# Fitting a nanobody to a Lactococcus prophage protein

The surface covered by this nanobody runs across the strands of a Lactococcus prophage protein, with a helix and loops alongside. It mixes aromatic and aliphatic side chains with exposed arginines. All structures and outcomes here are model predictions, untested by experiment.

Target: MSFDSYASWLDQLKTIGLSDIIFRVESEIKEDALYIEINDTQRIRSDNDYMIIGYTYQVRLYVTKSNSPFIEKVSEMLTEGLAEGKWDEKNQMYVYSGMISIAGKYET

Starting nanobody: QVQLQESGGGLVQPGGSLRLSCAASGSVDSILLTGWYRQPPGKQREWVATIDDNGKTEYADSVKGRFAISRDNAKNTVYLQMNDLKPEDTAVYYCNAQTPYGESWGQGTQVTVSS

Backbone model:
Amino acid sequence: MSFDSYASWLDQLKTIGLSDIIFRVESEIKEDALYIEINDTQRIRSDNDYMIIGYTYQVRLYVTKSNSPFIEKVSEMLTEGLAEGKWDEKNQMYVYSGMISIAGKYET
Amino acid sequence: QVQLQESGGGLVQPGGSLRLSCAASGSVDSILLTGWYRQPPGKQREWVATIDDNGKTEYADSVKGRFAISRDNAKNTVYLQMNDLKPEDTAVYYCNAQTPYGESWGQGTQVTVSS
């Protein structure tokens, strides 16, 4: 699945019923949640502009159960789905990682 | 969601210096780039300098070595130190912030370099 913007991707993520979706800030994770980071940006430079034209987001899905339906639902919203999960002893949860690239602002 | 306010413009003689400030408010944690642009009288707006959230800076060739962009994260403020000012630097200077949701512009501050 692909998205034209961060906002459209976030709107779809909000529909799946996670307890929290966390963007770039430290937060305590106690229930099923998705943590979003920016892994990279693609930029262009011209005489009139210096701008981001693309983002690579990295996500970490924290779930209490290894058979959580959130694993498939989040996986469908990423470029190559979620990687094999692992147990996070600190949070007592399963953690799945994945990435998606989304276009940035475009000016013509 | 991000609001920007420029300050520090004014009238200065050639060879002088000014420091512009850009104070950010609102969803400041989402800002990935902050930059300075300028619009000289009767010309298109042009890019001047940019600082990213890792502190990496880039400059237009016309200002490299004379201007320095910096950031104070505690104040959510980005600065443009302008040294060795020339009449060609006369413009309205605008601050810009780029986020995943889009970009924000300040209202601009006038810099006039006149003998």

Numbering is sequential along each chain, without an antibody numbering scheme. Every swap is in the binder, and each mutant is compared with the parent, the best design so far.

## CDR1 and the target's strands

Binder Asp29 touches target Val25 and hydrogen-bonds through its backbone to target Arg24, while binder Leu33 lies against target Tyr50, Met51 and Ile52. Would D29G with L33Y improve predicted binding?

Result: No, a large setback, with no reliable pose. Glycine may loosen the loop, or tyrosine may crowd the strand.

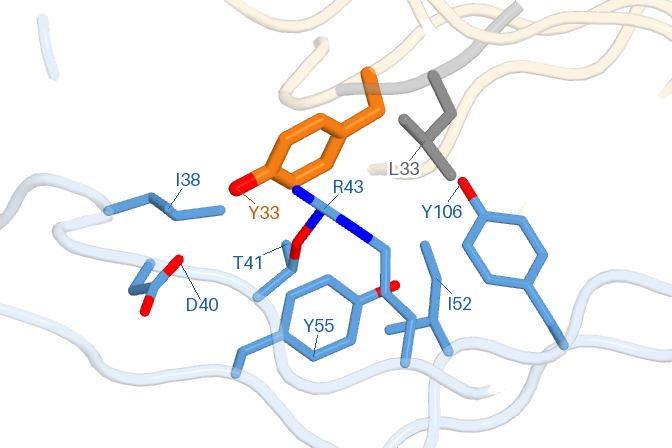
L33Y near target Ile38, Arg43 and Ile52, with the old side chain gray, the new one orange and target residues blue. These views use one predicted model apiece and draw its polar contacts as dashes; some don't hold up in repeat predictions, and the text doesn't count them.

Binder Ser30 grazes target Phe23 and Arg24, and binder Leu32 rests on target Ile38, Ile52 and Tyr55. Could S30G with L32I boost modelled binding?

Result: Yes, it likely does, and this mutant becomes the parent. Both positions keep their partners, while binder Tyr101 gains target Ala7. A subtle change of fit may be responsible.

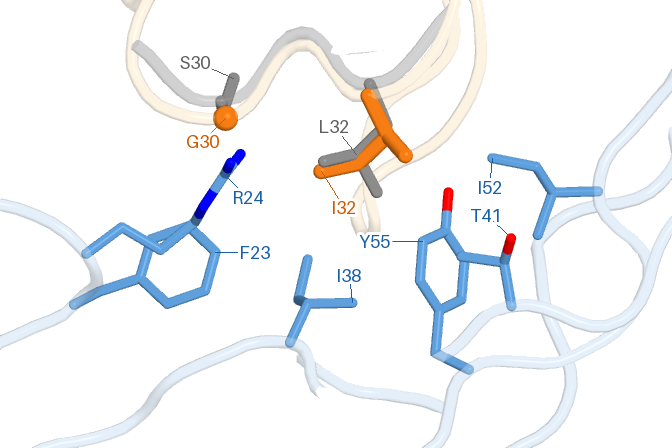
L32I and S30G near target Phe23, Ile38, Ile52 and Tyr55.

## CDR3, the helix and neighboring loops

Binder Ile32 sits on target Ile38, Ile52 and Tyr55, and binder Tyr101 on the target helix at Tyr6 and Ala7. Will I32L with Y101L let the binder engage more strongly?

Result: No, less strongly in the model. Both leucines keep those partners, though binder Arg45 loses a backbone hydrogen bond to target Asn48. Side-chain shape may matter even where the neighbors stay the same.

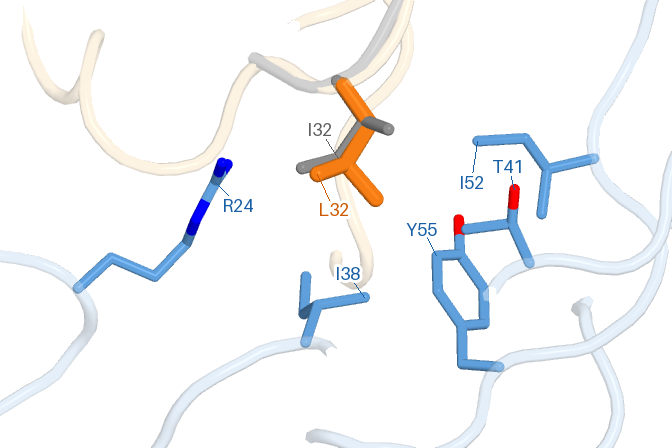
I32L among target Ile38, Ile52 and Tyr55.

Binder Gly30 only brushes target Phe23 and Arg24, whereas binder Tyr101 covers target Tyr6 and Ala7. Would G30S with Y101T be an improvement?

Result: No, a large predicted setback, with no dependable pose. The starting design accommodates Ser30, so suspicion falls on threonine, which offers the helix little nonpolar surface.

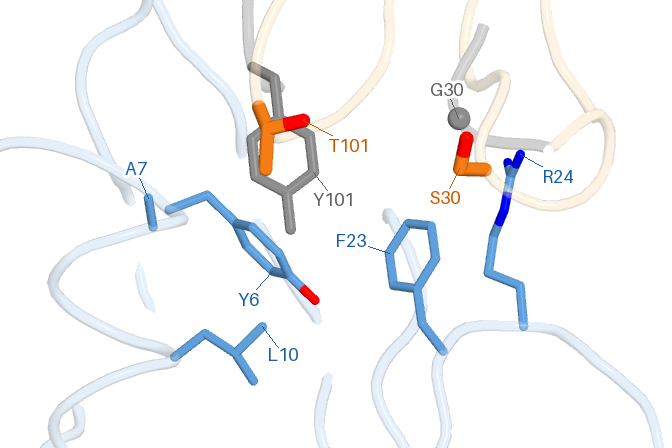
Y101T and G30S near target Tyr6, Ala7 and Phe23.

Binder Pro100 nestles among target Tyr6, Tyr55 and Tyr57, between binder Ile32 on the strands and Tyr101 on the helix. Could I32F, P100Y and Y101S together boost binding?

Result: No, they likely reduce it sharply, and placement becomes uncertain. The new rings may crowd the interface, while serine removes a ring from the helix.

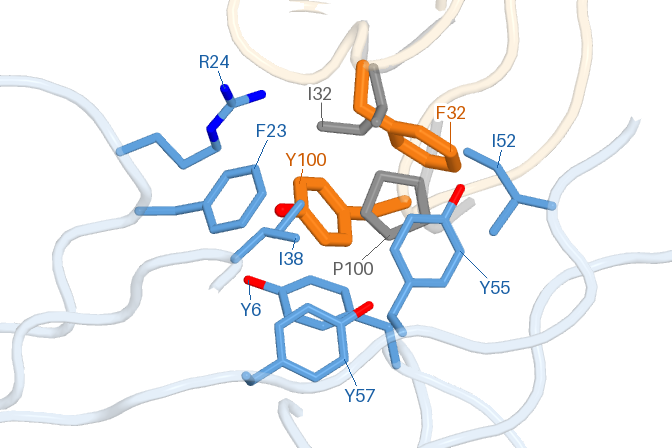
P100Y and I32F, overlaid on the parent's pose, near target Tyr6, Ile38 and Tyr55.

Binder Gln98 hydrogen-bonds to the backbone of target Tyr50 and Ile52 and touches target Met51. Will Q98E, with P100Y at the target's tyrosine cluster, strengthen engagement?

Result: No, predicted binding is far weaker, with no convincing pose. Glutamate lacks glutamine's side-chain hydrogen-bond donor, and losing proline may also unsettle the loop.

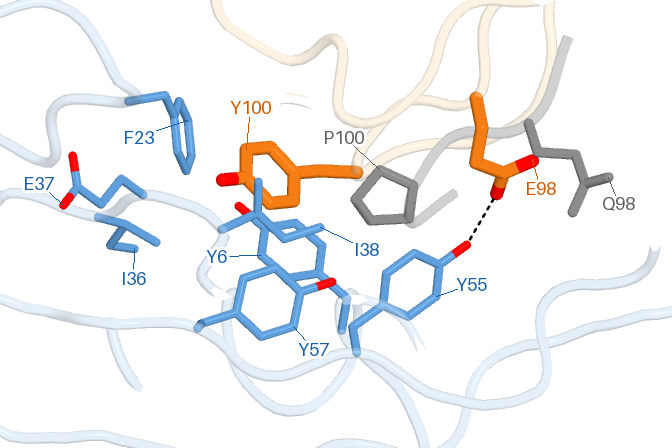
P100Y and Q98E, with target Tyr6, Phe23, Tyr55 and Tyr57.

Binder Gly30 skims target Phe23 and Arg24, binder Gly102 skims target Lys105, and the backbone of binder Tyr59 bonds to target Arg45. Would G30V, Y59D and G102I improve on the parent?

Result: No, a large computed setback, leaving the pose unresolved. Branched side chains may strain turns built on glycine, though Y59D could also be responsible.

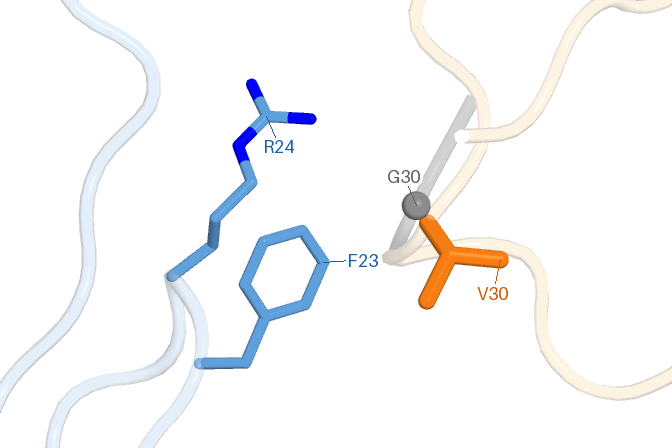
G30V, overlaid on the parent's pose, beside target Phe23 and Arg24.

Binder Glu103 has no lasting target contact in this parent, while binder Pro100 meets target Tyr6, Tyr55 and Tyr57. Could P100F with E103Y boost binding?

Result: No, it likely falls steeply, and the model finds no trustworthy pose. Phenylalanine suits aromatic neighbors chemically, but may not fit proline's space.

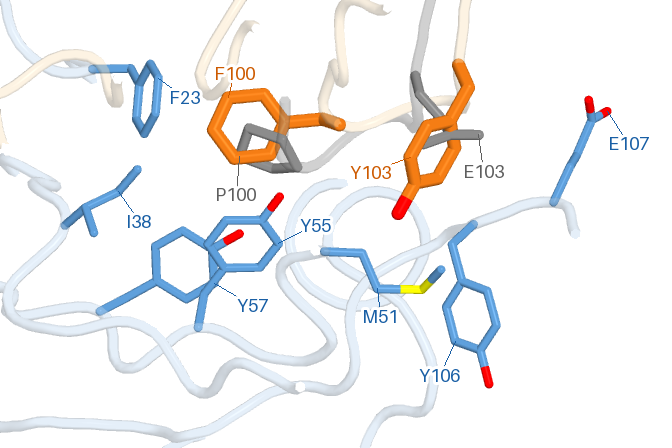
P100F and E103Y, with target Tyr55, Tyr57 and Tyr106.

Binder Tyr59 uses its backbone to reach target Arg45, and binder Gly102 lies at the fringe by target Lys105. Will Y59L with G102I tighten the hold?

Result: No, the predicted hold is far weaker, with no settled pose. The contacts explain little, so these residues may instead support the binder's own shape.

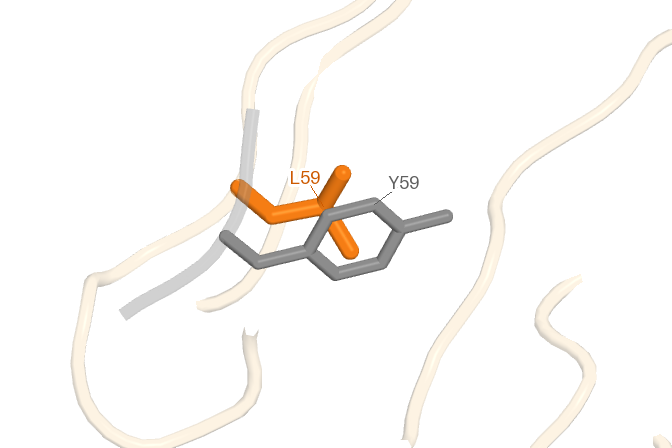
Y59L, with no target residue close enough to draw.

## CDR1 and the target's aromatic patch

Binder Asp29 meets target Arg24 and Val25, while binder Gly30 hardly reaches target Phe23. Would D29H with G30N improve the design?

Result: Yes, a predicted improvement, and both swaps carry forward. His29 preserves the backbone bond and the Val25 contact, and Asn30 now leans on Phe23. That added packing may outweigh binder Leu33 losing target Met51.

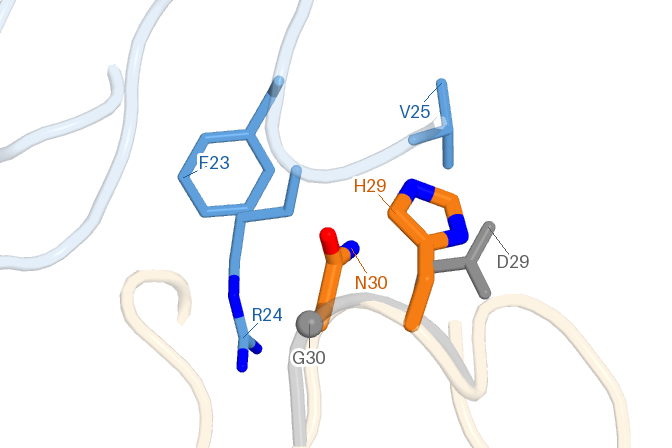
D29H and G30N beside target Phe23, Arg24 and Val25.

Binder Asn30 touches target Phe23, the backbone of binder Ile31 bonds to target Arg24, and binder Tyr101 meets target Tyr6 and Ala7. Could N30Y, I31L and Y101F boost binding?

Result: Yes, they likely do, giving a new parent. Tyr30 spans target Phe23 and Tyr6, Leu31 keeps the backbone bond, and Phe101 extends to target Leu10. Binder Leu33 regains target Met51, while binder Ile32 loses target Tyr55. Broader nonpolar coverage plausibly helps, though no swap is tested alone.

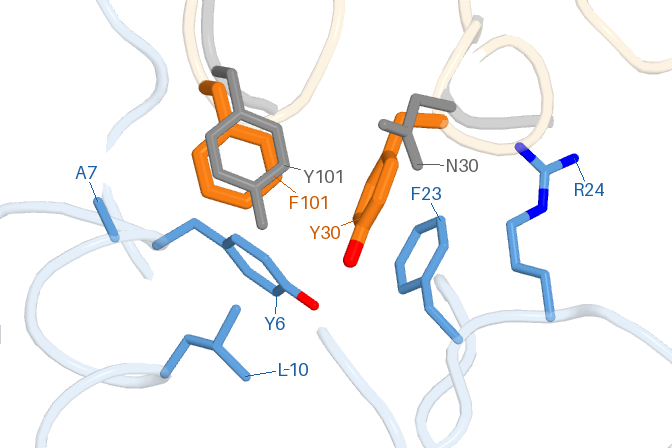
Y101F and N30Y near target Tyr6, Ala7, Leu10 and Phe23.

Binder Ile32 now rests on target Ile38 and Ile52, and binder Glu103 still lacks a steady partner. Will I32R with E103D strengthen engagement?

Result: No, modelled binding is far weaker, with no credible pose. Placing a long, charged arginine against two isoleucines is the likelier cause.

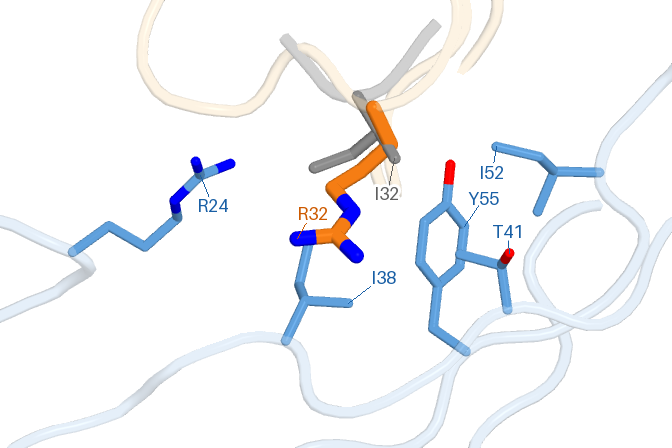
I32R near target Ile38, Ile52 and Tyr55.

Binder Tyr30 bridges target Tyr6 and Phe23, and binder Thr50 touches target Tyr50. Would Y30K with T50S be an improvement?

Result: No, a predicted setback. Ser50 keeps its partner, but Lys30 holds only Phe23, and binder Leu33 loses target Met51. Binder Ile32 regains target Tyr55, and binder Trp47 adds a backbone bond to target Asn48. These gains may not repay the lost ring.

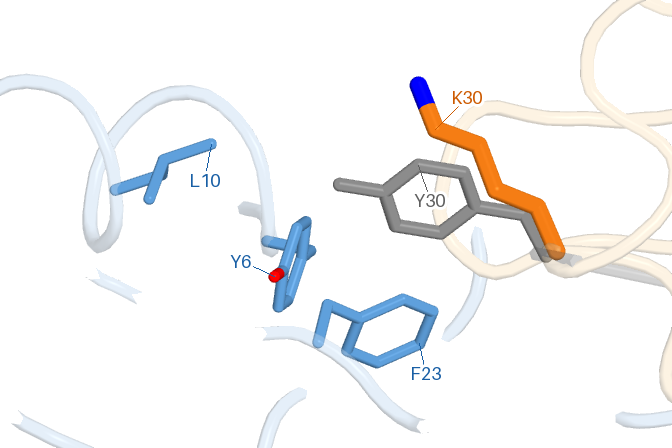
Y30K near target Tyr6, Leu10 and Phe23.

## CDR2 and the wider interface

Binder Asp52 forms a salt bridge with target Arg43, and binder Phe101 covers target Tyr6, Ala7 and Leu10. Could D52Y with F101W boost binding?

Result: No, it likely drops sharply, and the pose is uncertain. Tyrosine gives up the charge pairing, and tryptophan may be too broad for the helix site.

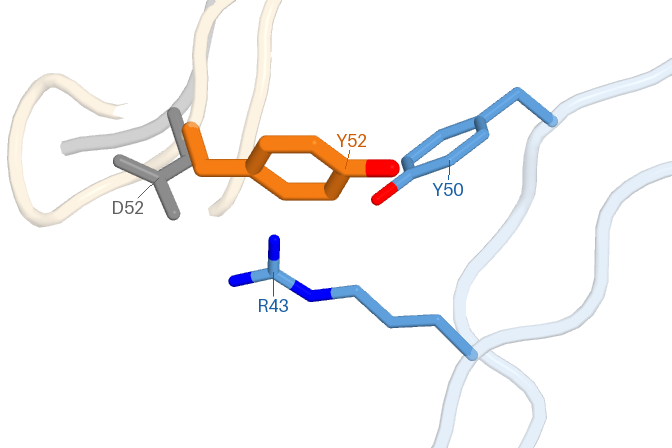
D52Y, overlaid on the parent's pose, near target Arg43 and Tyr50.

Binder Ile32 contacts target Ile38 and Ile52, while binder Pro100 now touches target Phe23 as well as Tyr6, Tyr55 and Tyr57. Will I32T with P100F give a stronger grip?

Result: No, a far weaker one is predicted, with no reliable placement. Threonine brings a hydroxyl to an oily patch, and phenylalanine may again be too bulky.

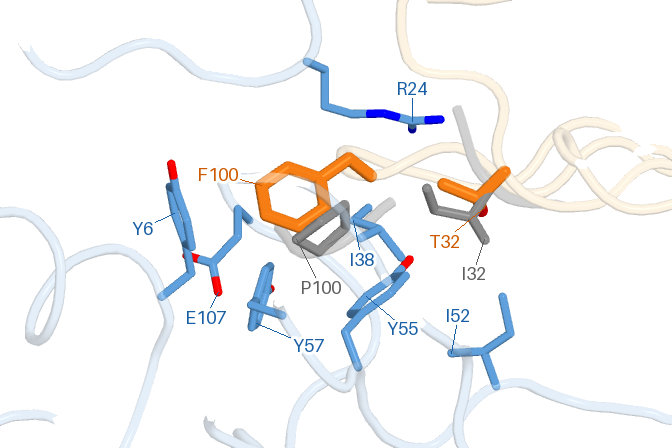
P100F and I32T near target Tyr6, Ile38, Ile52 and Tyr55.

Binder Leu31 and Tyr59 make backbone bonds to target Arg24 and Arg45 respectively, while binder Gly102 has no regular contact. Would L31W, Y59D and G102W improve on the parent?

Result: No, a large computed setback. Both bonds disappear, and Trp102 merely grazes target Tyr106. Binder Asp61 loses its salt bridge to target Arg45, and packing elsewhere is reshuffled. Even backbone contacts seem to depend on the side chains shaping a loop.

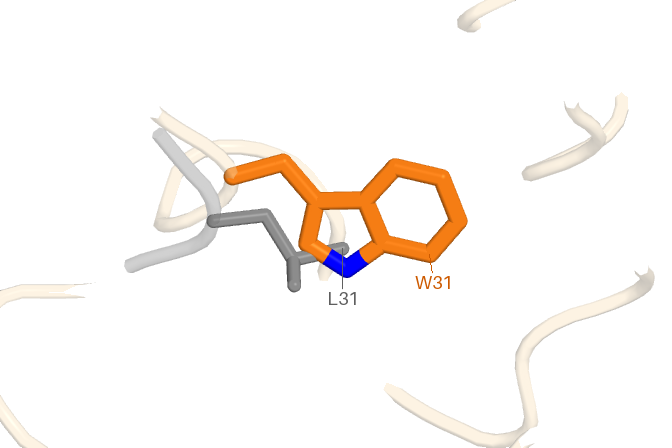
L31W, with no target residue within drawing range.

Binder Tyr30 and Pro100 share target Tyr6 and Phe23, and binder Tyr59 bonds to target Arg45. Could Y30Q, Y59L and P100D boost binding?

Result: No, they likely reduce it greatly, leaving no clear pose. Aspartate would put a charge among aromatic rings, and glutamine may cover them less well than tyrosine.

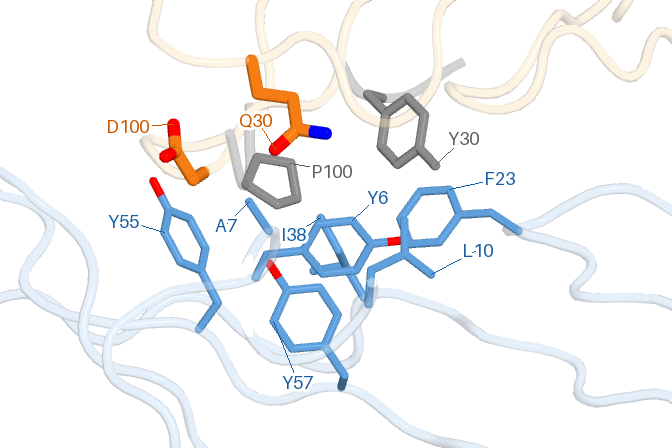
P100D and Y30Q near target Tyr6, Phe23, Tyr55 and Tyr57.

Binder Ile32 lies on target Ile38 and Ile52, while binder Glu58 pairs with target Arg45 and touches target Tyr50. Will I32H with E58D strengthen engagement?

Result: No, predicted engagement is far weaker. His32 trades Ile52 for Tyr55, and Asp58 keeps Tyr50 but loses the salt bridge, probably because it is shorter. Binder Leu33 and Tyr30 also shed contacts, suggesting a wider shift.

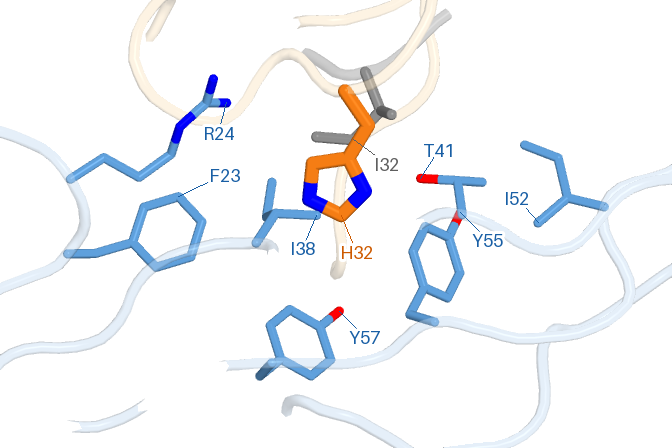
I32H near target Ile38, Ile52 and Tyr55.

## The whole interface

The best design carries D29H, S30Y, I31L, L32I and Y101F. It is predicted to bind far better than the start, with a confidently modelled interface.

Final nanobody: QVQLQESGGGLVQPGGSLRLSCAASGSVHYLILTGWYRQPPGKQREWVATIDDNGKTEYADSVKGRFAISRDNAKNTVYLQMNDLKPEDTAVYYCNAQTPFGESWGQGTQVTVSS

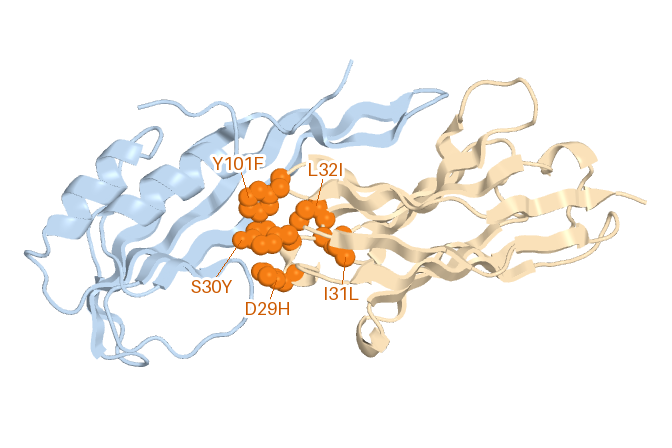
The final complex, with the target pale blue, the binder pale orange and side chains that differ from the start as orange spheres.

Because the swaps come in groups, preferences at single positions remain inferences. The predictions favor aliphatic side chains on the target's strands: binder Ile32 against target Ile38 and Ile52, and binder Leu33 against target Tyr50, Met51 and Ile52. Around target Tyr6, Leu10 and Phe23, they favor single aromatic rings at binder positions 30 and 101, with compact Pro100 among the target's tyrosines and His29 beside target Val25.

They also favor keeping binder Gln98 for the target's exposed backbone, and acids for its arginines: binder Asp53 for Arg24, Asp52 for Arg43, and Glu58 and Asp61 for Arg45. Binder Trp47 and Tyr37 supply framework contacts around target Asp49 and Tyr50.

The changes to avoid, on these predictions, are polar or aromatic residues at binder position 32, small polar residues or tryptophan at 101, shortening Glu58, and replacing Pro100, Tyr59 or Gly102.